# Side-chain substitutions in a minibinder against a bacterial four-helix bundle

## The target and its site

The target is a bacterial four-helix bundle protein, and the chain shown may be one domain of it.

Target sequence: MKEESIIQKKSFAFAIEIYHLSKQLVAKKQFSIADQILRSGTSIGANVEEGHGGHSLKEFSLRISTAYKEAGETRYWLKLLMATGSLSEDQAGKLRTLSLEP

The binder is a helical miniprotein of 64 residues.

Starting sequence: MTEEEAEELLEAAAKSPESFMKALQKIARKKLKKQKKNGEDPDISFSDPVDEFIWAYIMSRLFN

Computed backbone of the complex, before any changes:
């Protein structure tokens, strides 16, 4: 079994936090935004995973670029949640900090 | 990854997403070329420092 790289570990930890946020939104009956942020937020890690260990420069570039674009969409949803009072700046900061920790 | 490669990634990240991707593609291409020269199977995976740069760059999109 191949040992996980640091980027695989960090991206999965971030996906777990997005999953928890999505479930909090579902509990508040905010179903549409919960679905949107779950899809975009977990797609970051999914694309990193698909690009890691591959053998094609073209596919690698596509996967990392896609992960970056999905992060941009996730940023938009997080901004929307902050603006509507569904996510504090402190909670958003925790997501960023957790994503950067070893 | 060499110290030169790390400096190139940092400088490129400061300029633009496009510059970062070009610098990263250069590192990946170099790795694939070396693996082929050595008779190794292609494998685009990196040491922890490079992976940390990639992750930090992607995550900078979230909150900058």
């Amino acid at each position: 079994m191949k040992e996980e790289s640091i980027i695989q570990k960090k991206s999965f930890a971030f996906a777990i936090e997005i999953y928890h946020l999505s479930k909090q939104l579902v509990a508040k009956k905010q179903f549409s935004i919960a679905d949107q942020i779950l899809r975009s937020g977990t797609s970051i890690g999914a694309n990193v995973e698909e690009g890691h260990g591959g053998h094609s420069l073209k596919e690698f570039s596509l996967r990392i670029s896609t992960a970056y674009k999905e992060a941009g969409e996730t940023r938009y949803w997080l901004k929307l949640l902050m603006a509507t009072g569904s996510l504090s700046e402190d909670q958003a900061g925790k997501l960023r900090t957790l994503s950067l920790e070893p | 990854m060499t110290e030169e490669e790390a400096e190139e990634l940092l400088e490129a990240a400061a300029k633009s997403p496009e510059s970062f991707m070009k610098a990263l593609q250069k590192i990946a291409r170099k790795k694939l070329k070396k693996q082929k020269k050595n008779g190794e199977d292609p494998d685009i995976s990196f040491s922890d420092p490079v992976d940390e740069f990639i992750w930090a760059y992607i995550m900078s999109r979230l909150f900058n």

The site is largely helical. It includes hydrophobic target residues such as I7, F14, I44, L57, F60, I64 and Y68, with polar ones such as K2, H52, S61, R75 and R96 among them. The binder meets this surface with its second helix, its third helix and the loop between them.

All structures and changes in binding described here come from computation, not from experiment. Each variant is compared with the parent sequence, meaning the best design up to that point.

## F63H

Binder F63, near the end of the third helix, rests against target R96. With histidine here, predicted binding is essentially unchanged, and the parent sequence stays.

H63 lies against target L100 instead. Histidine is more polar than phenylalanine but is also a flat ring, which may be enough at this position.

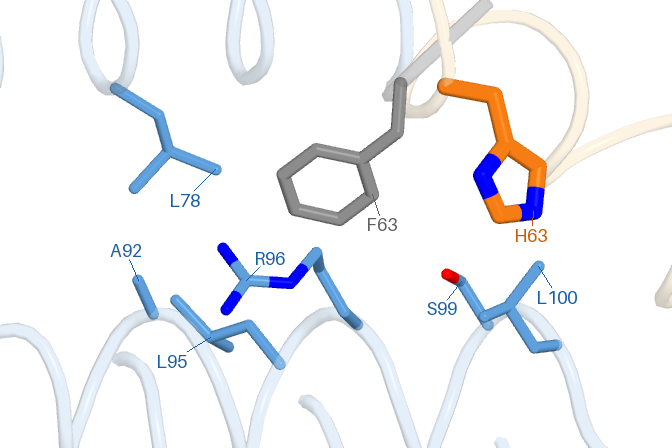
F63H near target L95, R96, S99 and L100, with the old side chain in gray, the new one in orange and target residues in blue. Dashes in these pictures mark polar contacts in a single prediction; the discussion ignores those that don't recur across predictions.

## P17S, I27L and E52K

In the binder's second helix, P17 sits against target Y68, while I27 has no lasting contact with the target. In the third helix, E52 touches target I6. Together these substitutions leave the modelled interaction about as strong as before, and none is kept.

S17 only grazes target Y68, L27 still has no steady partner, and K52 retains the contact with target I6. Glutamate and lysine both have a hydrocarbon stem, which could explain why that contact survives the charge reversal.

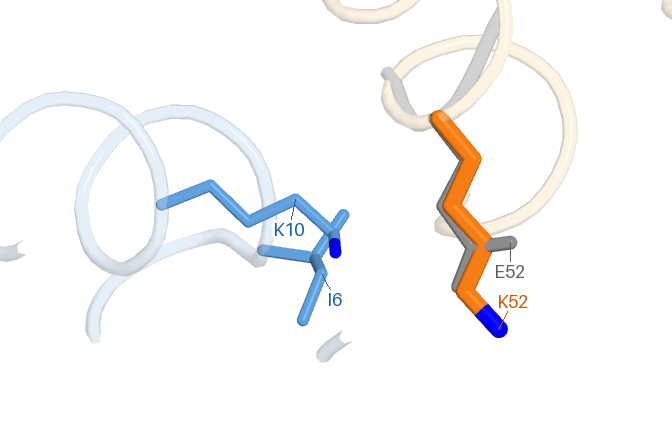
E52K beside target I6 and K10.

## P42D

P42, in the binder's loop, leans on target H55. Aspartate is predicted to diminish binding and is not adopted.

D42 hardly reaches target H55, and binder I44 loses its backbone hydrogen bond to target G53. Proline restricts backbone motion, so replacing it may loosen the loop. The new charge also falls between binder D41 and D43, where repulsion could add to the cost.

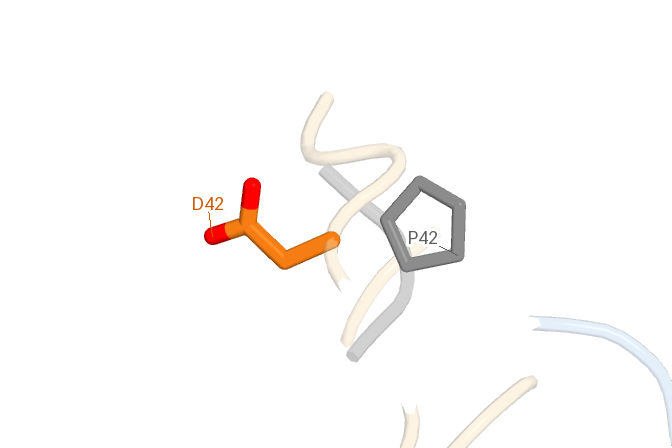
P42D, with the old binder laid onto the new pose and no target residue close enough to be drawn.

## L24V

Binder L24, in the second helix, lies against target F60. Valine makes little difference to expected affinity, so leucine remains.

V24 still reaches target F60, suggesting that a shorter hydrophobic side chain can serve here. Elsewhere, binder D51 loses its contacts with target S5 and I6 without an evident net penalty.

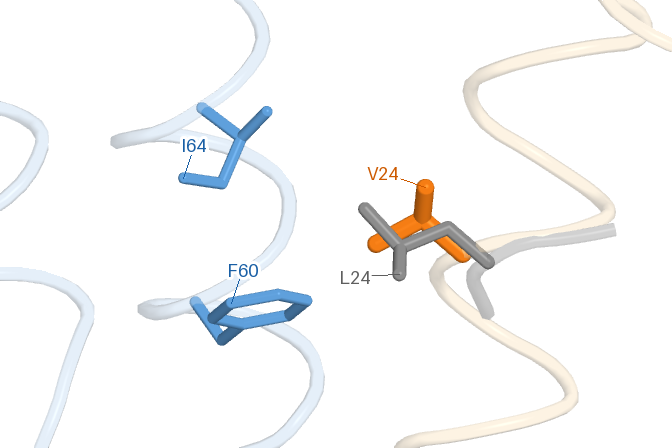
L24V beside target F60 and I64.

## F63Y

This substitution adds a hydroxyl to binder F63, the ring next to target R96. The modelled interaction holds roughly steady, and the parent sequence is retained.

Y63 keeps that contact and forms a hydrogen bond to the backbone of target R96, while binder D51 loses one to target S5. A new hydrogen bond need not be a net gain, since both partners must give up bonds to water.

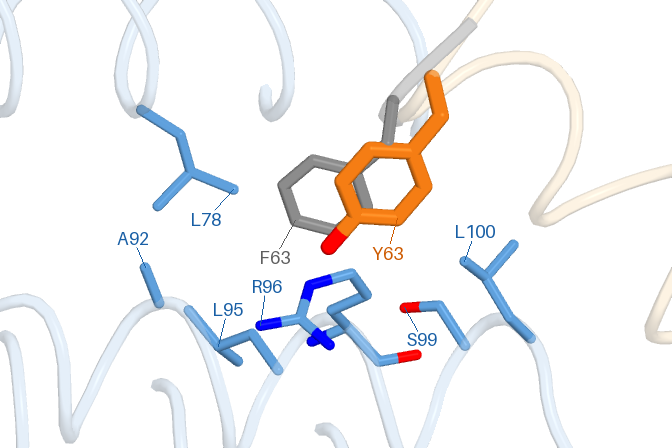
F63Y near target L95, R96, S99 and L100.

## L62V

Binder L62, in the third helix, contacts target F14, A71 and L78. Shortening it to valine is expected to enhance affinity, and this variant becomes the parent sequence.

V62 itself touches only target A71, but its neighbors gain partners: binder M59 reaches target L100, and binder F63 reaches target F14. A smaller side chain that is still hydrophobic may let this end of the helix settle more comfortably.

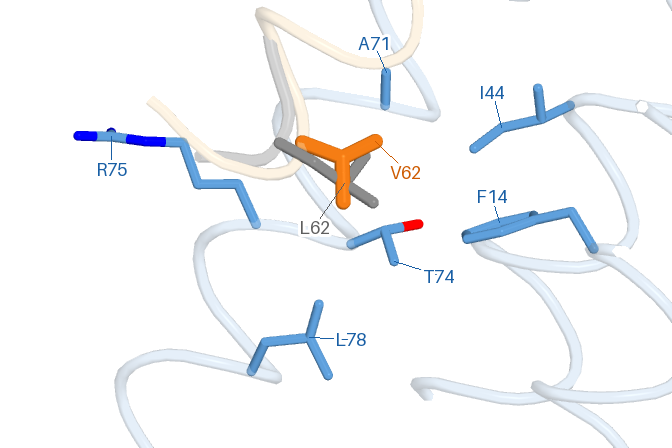
L62V among target F14, A71, T74, R75 and L78.

## Y57W

Binder Y57, also in the third helix, rests on target Y68. With tryptophan in its place the modelled interaction gets stronger, and Y57W joins L62V in the parent sequence.

W57 has the same partner, and binder I54 loses its contact with target I64, so the contacts do not explain the gain. One possibility is that an aromatic ring without tyrosine's hydroxyl suits this spot better.

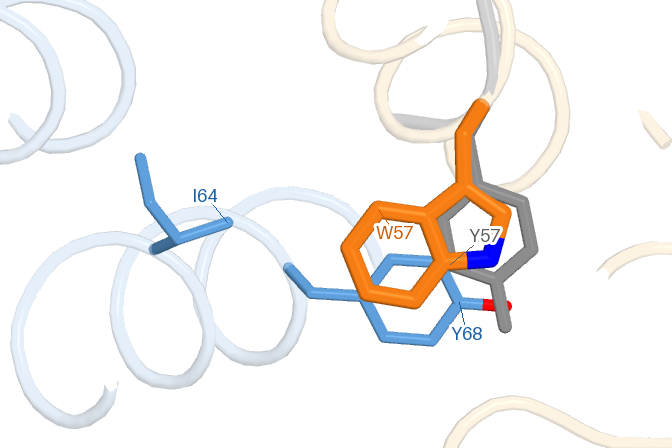
Y57W beside target I64 and Y68.

## Q25V, S45R and F46P

Binder Q25, in the second helix, touches target L57 and S61 and hydrogen-bonds to the latter. In the binder's loop, S45 hydrogen-bonds to target K2 and touches target H52, while F46 lies against target F60. The combination is predicted to boost binding, and all three substitutions are carried forward.

V25 keeps only the contact with target L57. R45 lies along target K2 and H52, although this brings its positive charge close to the lysine's. P46 touches target H52 and F60, and binder D51 gains a hydrogen bond to target H52. There are losses too, including the contact of binder P42 with target H55 and the backbone bond to target G53.

Proline may stiffen the loop in a shape that fits around target H52, and valine is a natural partner for a leucine. Because the substitutions arrive together, none can be given the credit alone.

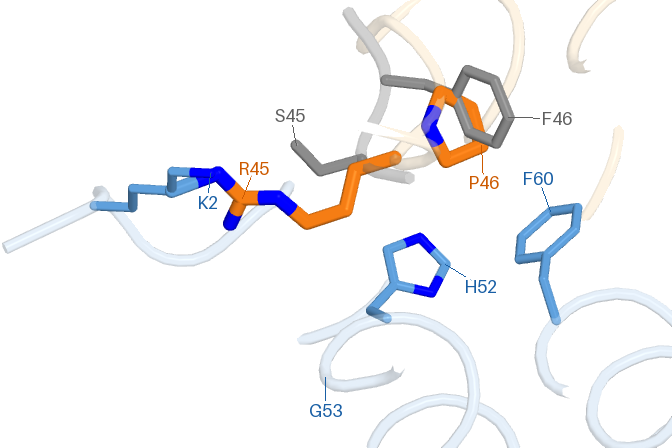
S45R and F46P near target K2, H52, G53 and F60.

## V62S

Binder V62 sits against target A71. Serine here is expected to reduce affinity sharply, and valine stays.

S62 has no persistent contact with the target. Binder M59 loses target L100, and the hydrogen bond from binder W55 shifts from the backbone of target S99 to that of L98. Taken with L62V, this suggests that position 62 benefits from being compact only while it remains hydrophobic enough to fill the space beside target A71.

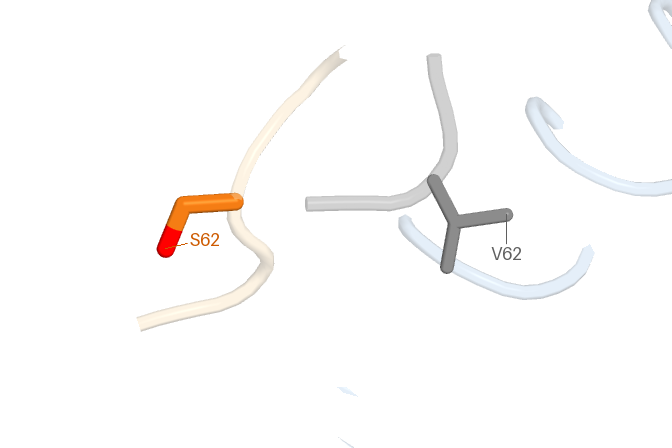
V62S, with the old binder laid onto the new pose and no target residue near enough to be drawn.

## W55L, I58Y and R61M

These substitutions all fall in the binder's third helix. W55 contacts target I7, K10, S11, F14 and I44 and hydrogen-bonds to the backbone of target S99. I58 only brushes the target around V48 and A67, and R61 lies across target Y68, A71 and G72. The modelled interaction becomes much weaker, and the variant is dropped.

The binder has no reliable predicted placement, so new contacts cannot be assigned. Removing the large tryptophan ring or crowding a tyrosine into position 58 could each be costly, but this variant cannot separate the causes.

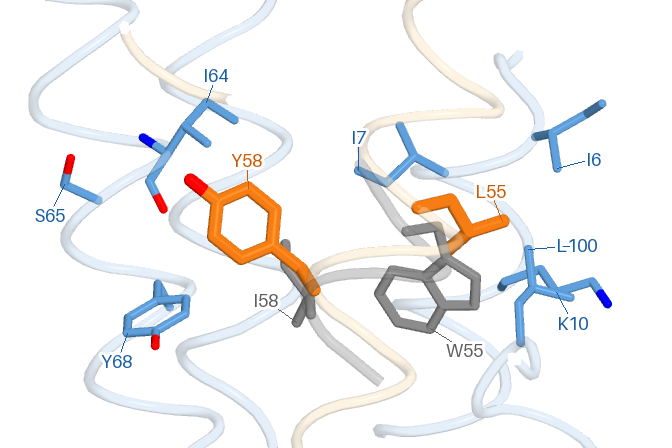
W55L and I58Y, with target residues including I7, K10, I64 and Y68.

## M21Q

Binder M21, in the second helix, lies against target S61 and I64. Predicted binding declines with glutamine, so methionine is kept.

Q21 hydrogen-bonds to both the side chain and the backbone of target S61 and touches target S65, but it no longer contacts target I64. The new polar bonds apparently fail to repay the loss of hydrophobic contact with that isoleucine.

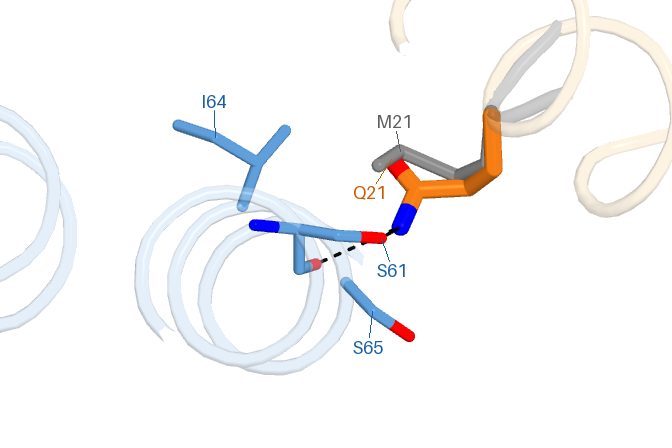
M21Q beside target S61, I64 and S65.

## W57F

Binder W57 rests on target Y68. Exchanging it for phenylalanine has no clear effect on expected affinity, and the parent sequence keeps tryptophan.

F57 contacts the same tyrosine. Since the smaller ring does about as well, size alone is unlikely to explain the earlier gain from Y57W. Both results fit a preference for an aromatic side chain without a hydroxyl.

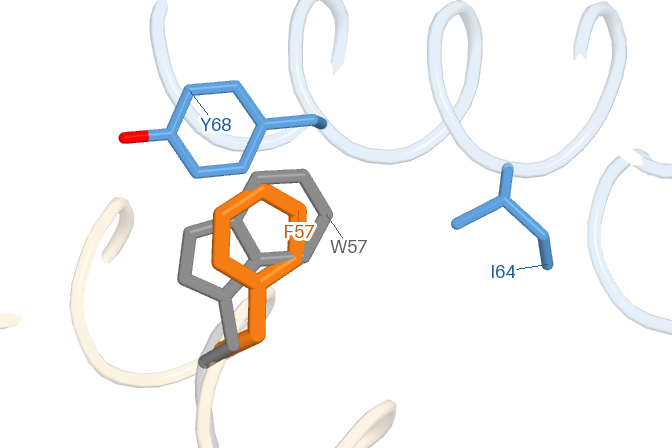
W57F beside target I64 and Y68.

## W55T

Here the only change is at binder W55, which spans target I7, K10, S11, F14 and I44 and bonds to the backbone of target S99. The modelled interaction gets weaker, and threonine is not adopted.

T55 touches target I6, I7 and K10 and hydrogen-bonds to the backbone of I7, but the contacts with target S11, F14, I44 and S99 are gone. This variant isolates position 55 and suggests that a short side chain cannot fill the space the indole ring occupies.

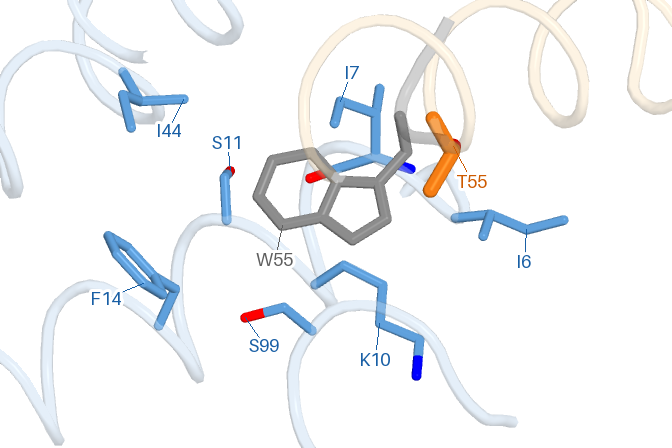
W55T among target I7, K10, S11, F14, I44 and S99.

## R61E

Binder R61 stretches over target Y68, A71 and G72. Reversing its charge leaves predicted binding about where it was, and arginine stays.

E61 preserves those contacts and adds a hydrogen bond to target Y68, along with a salt bridge and a backbone hydrogen bond to target R75. Water may compete for these polar groups and offset the benefit. The contacts shared by both long side chains seem to matter more than the sign of the charge.

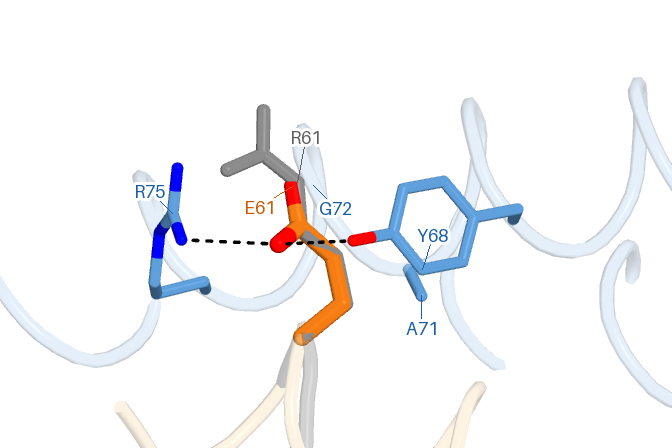
R61E beside target Y68, A71, G72 and R75.

## R29Y, D48H and W55E

Binder R29, in the second helix, touches target L57. In the third helix, D48 touches target I6, and W55 occupies the patch around target I7, F14 and I44. Changing all three is predicted to diminish binding severely, and the parent sequence stands.

Y29 still meets target L57, H48 scarcely touches target I6, and E55 reaches only target I7 and K10. The salt bridge from binder D43 to target K2 also disappears. A charged group in place of the tryptophan is a plausible cause, given W55T, though the other substitutions may contribute.

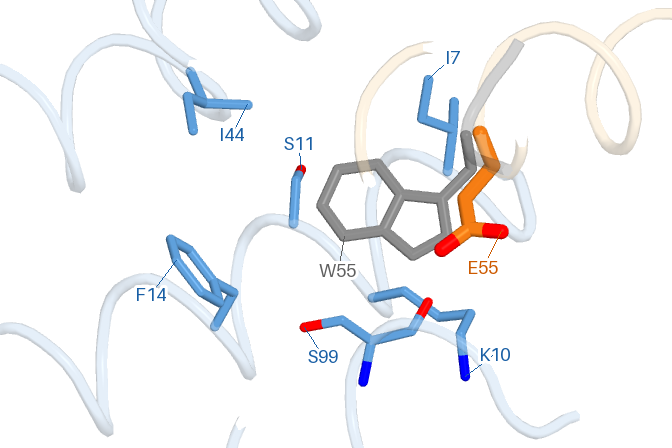
W55E among target I7, K10, S11, F14, I44 and S99.

## R29K, D51A and W55M

Binder R29 contacts target L57, and binder D51 touches target I7 and hydrogen-bonds to target H52. Binder W55 reaches across to target F14, I44 and S99. A large drop in affinity is expected for this variant, and it is set aside.

K29 keeps its contact with target L57, but A51 loses target H52, and M55 touches only target I7 and S11. Methionine is hydrophobic, yet it lacks tryptophan's broad face and its ring NH. That may account for part of the drop, but its effect cannot be separated from those of D51A and R29K.

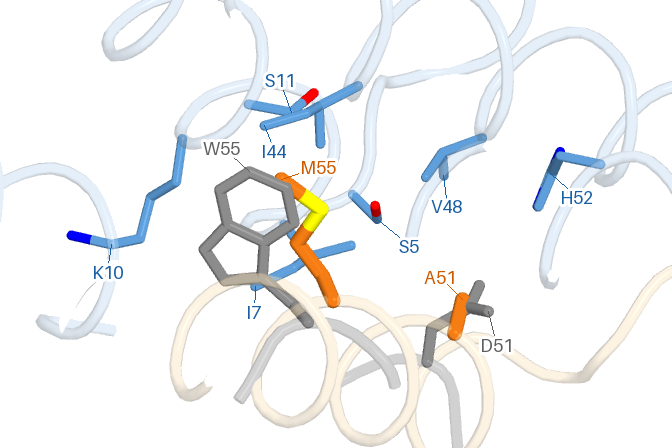
W55M and D51A near target I7, S11, I44, V48 and H52.

## V25I

Binder V25 sits against target L57. With isoleucine the modelled interaction is neither clearly stronger nor weaker, so valine remains.

I25 reaches target F60 and S61 as well as L57. There appears to be room for the extra carbon, but little reward for it.

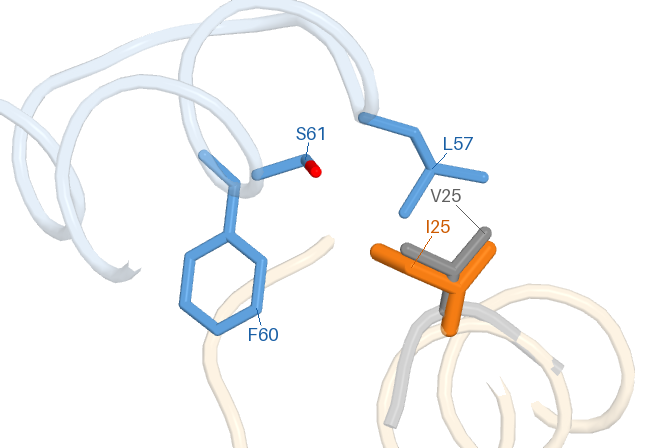
V25I beside target L57, F60 and S61.

## F63N

In the current parent sequence, binder F63 contacts target F14, L95, R96 and S99. Asparagine is expected to reduce affinity greatly and is not kept.

The prediction yields no dependable binding position, so the contacts of N63 are unknown. Histidine and tyrosine are tolerated here, though in an earlier parent sequence. This suggests that the position accepts some polarity but needs the surface of a ring.

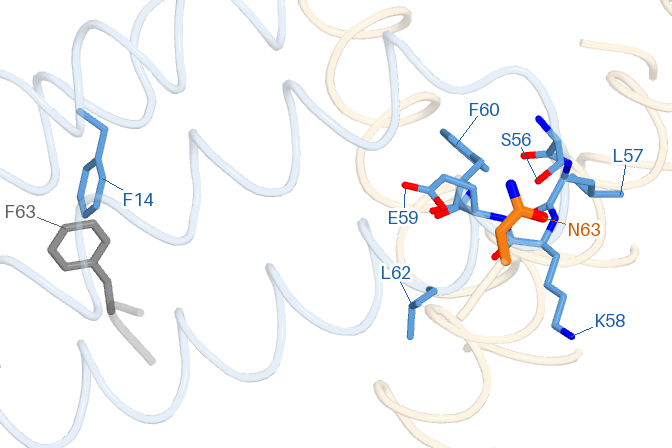
F63N, with the variant laid onto the earlier design's pose and target residues including F14, L57, F60 and L62.

## The final design

The best design overall carries Q25V, S45R, F46P, Y57W and L62V. Its modelled interaction is much stronger than that of the starting sequence, and its interface is predicted with confidence.

Final sequence: MTEEEAEELLEAAAKSPESFMKALVKIARKKLKKQKKNGEDPDIRPSDPVDEFIWAWIMSRVFN

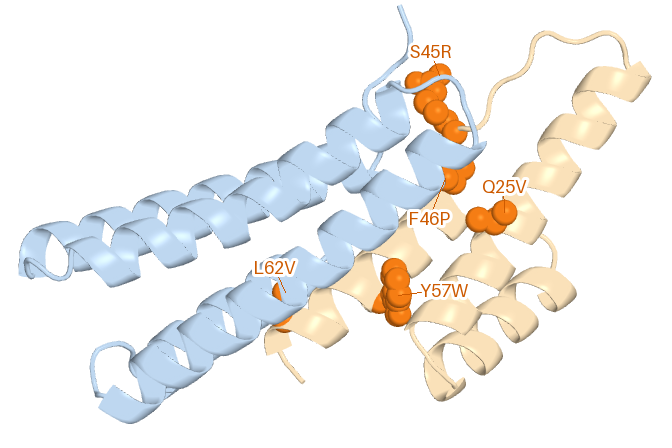
The final complex, with the target in pale blue, the binder in pale orange and the side chains that differ from the start as orange spheres.

## What this target wants from a binder

The predictions favor a third helix that presents aromatic and hydrophobic side chains. Binder position 55 does best with tryptophan, which covers target I7, F14 and I44 and bonds to the backbone of target S99. Position 62 favors valine against target A71, position 63 a ring near target F14 and R96, and position 57 tryptophan or phenylalanine against target Y68.

In the binder's second helix, the predictions favor methionine over glutamine at position 21, next to target I64. Aliphatic side chains at 24 and 25 meet target F60 and L57 with some freedom in size. In the binder's loop, proline is preferred to aspartate at 42, and R45 and P46 beside target H52 are supported only as a set with V25.

The changes to avoid are those that trade nonpolar surface for a smaller or more polar group at binder positions 21, 55, 62 and 63. Added hydrogen bonds and salt bridges are no assurance of improvement: at positions 21, 61 and 63 they bring no predicted gain in binding.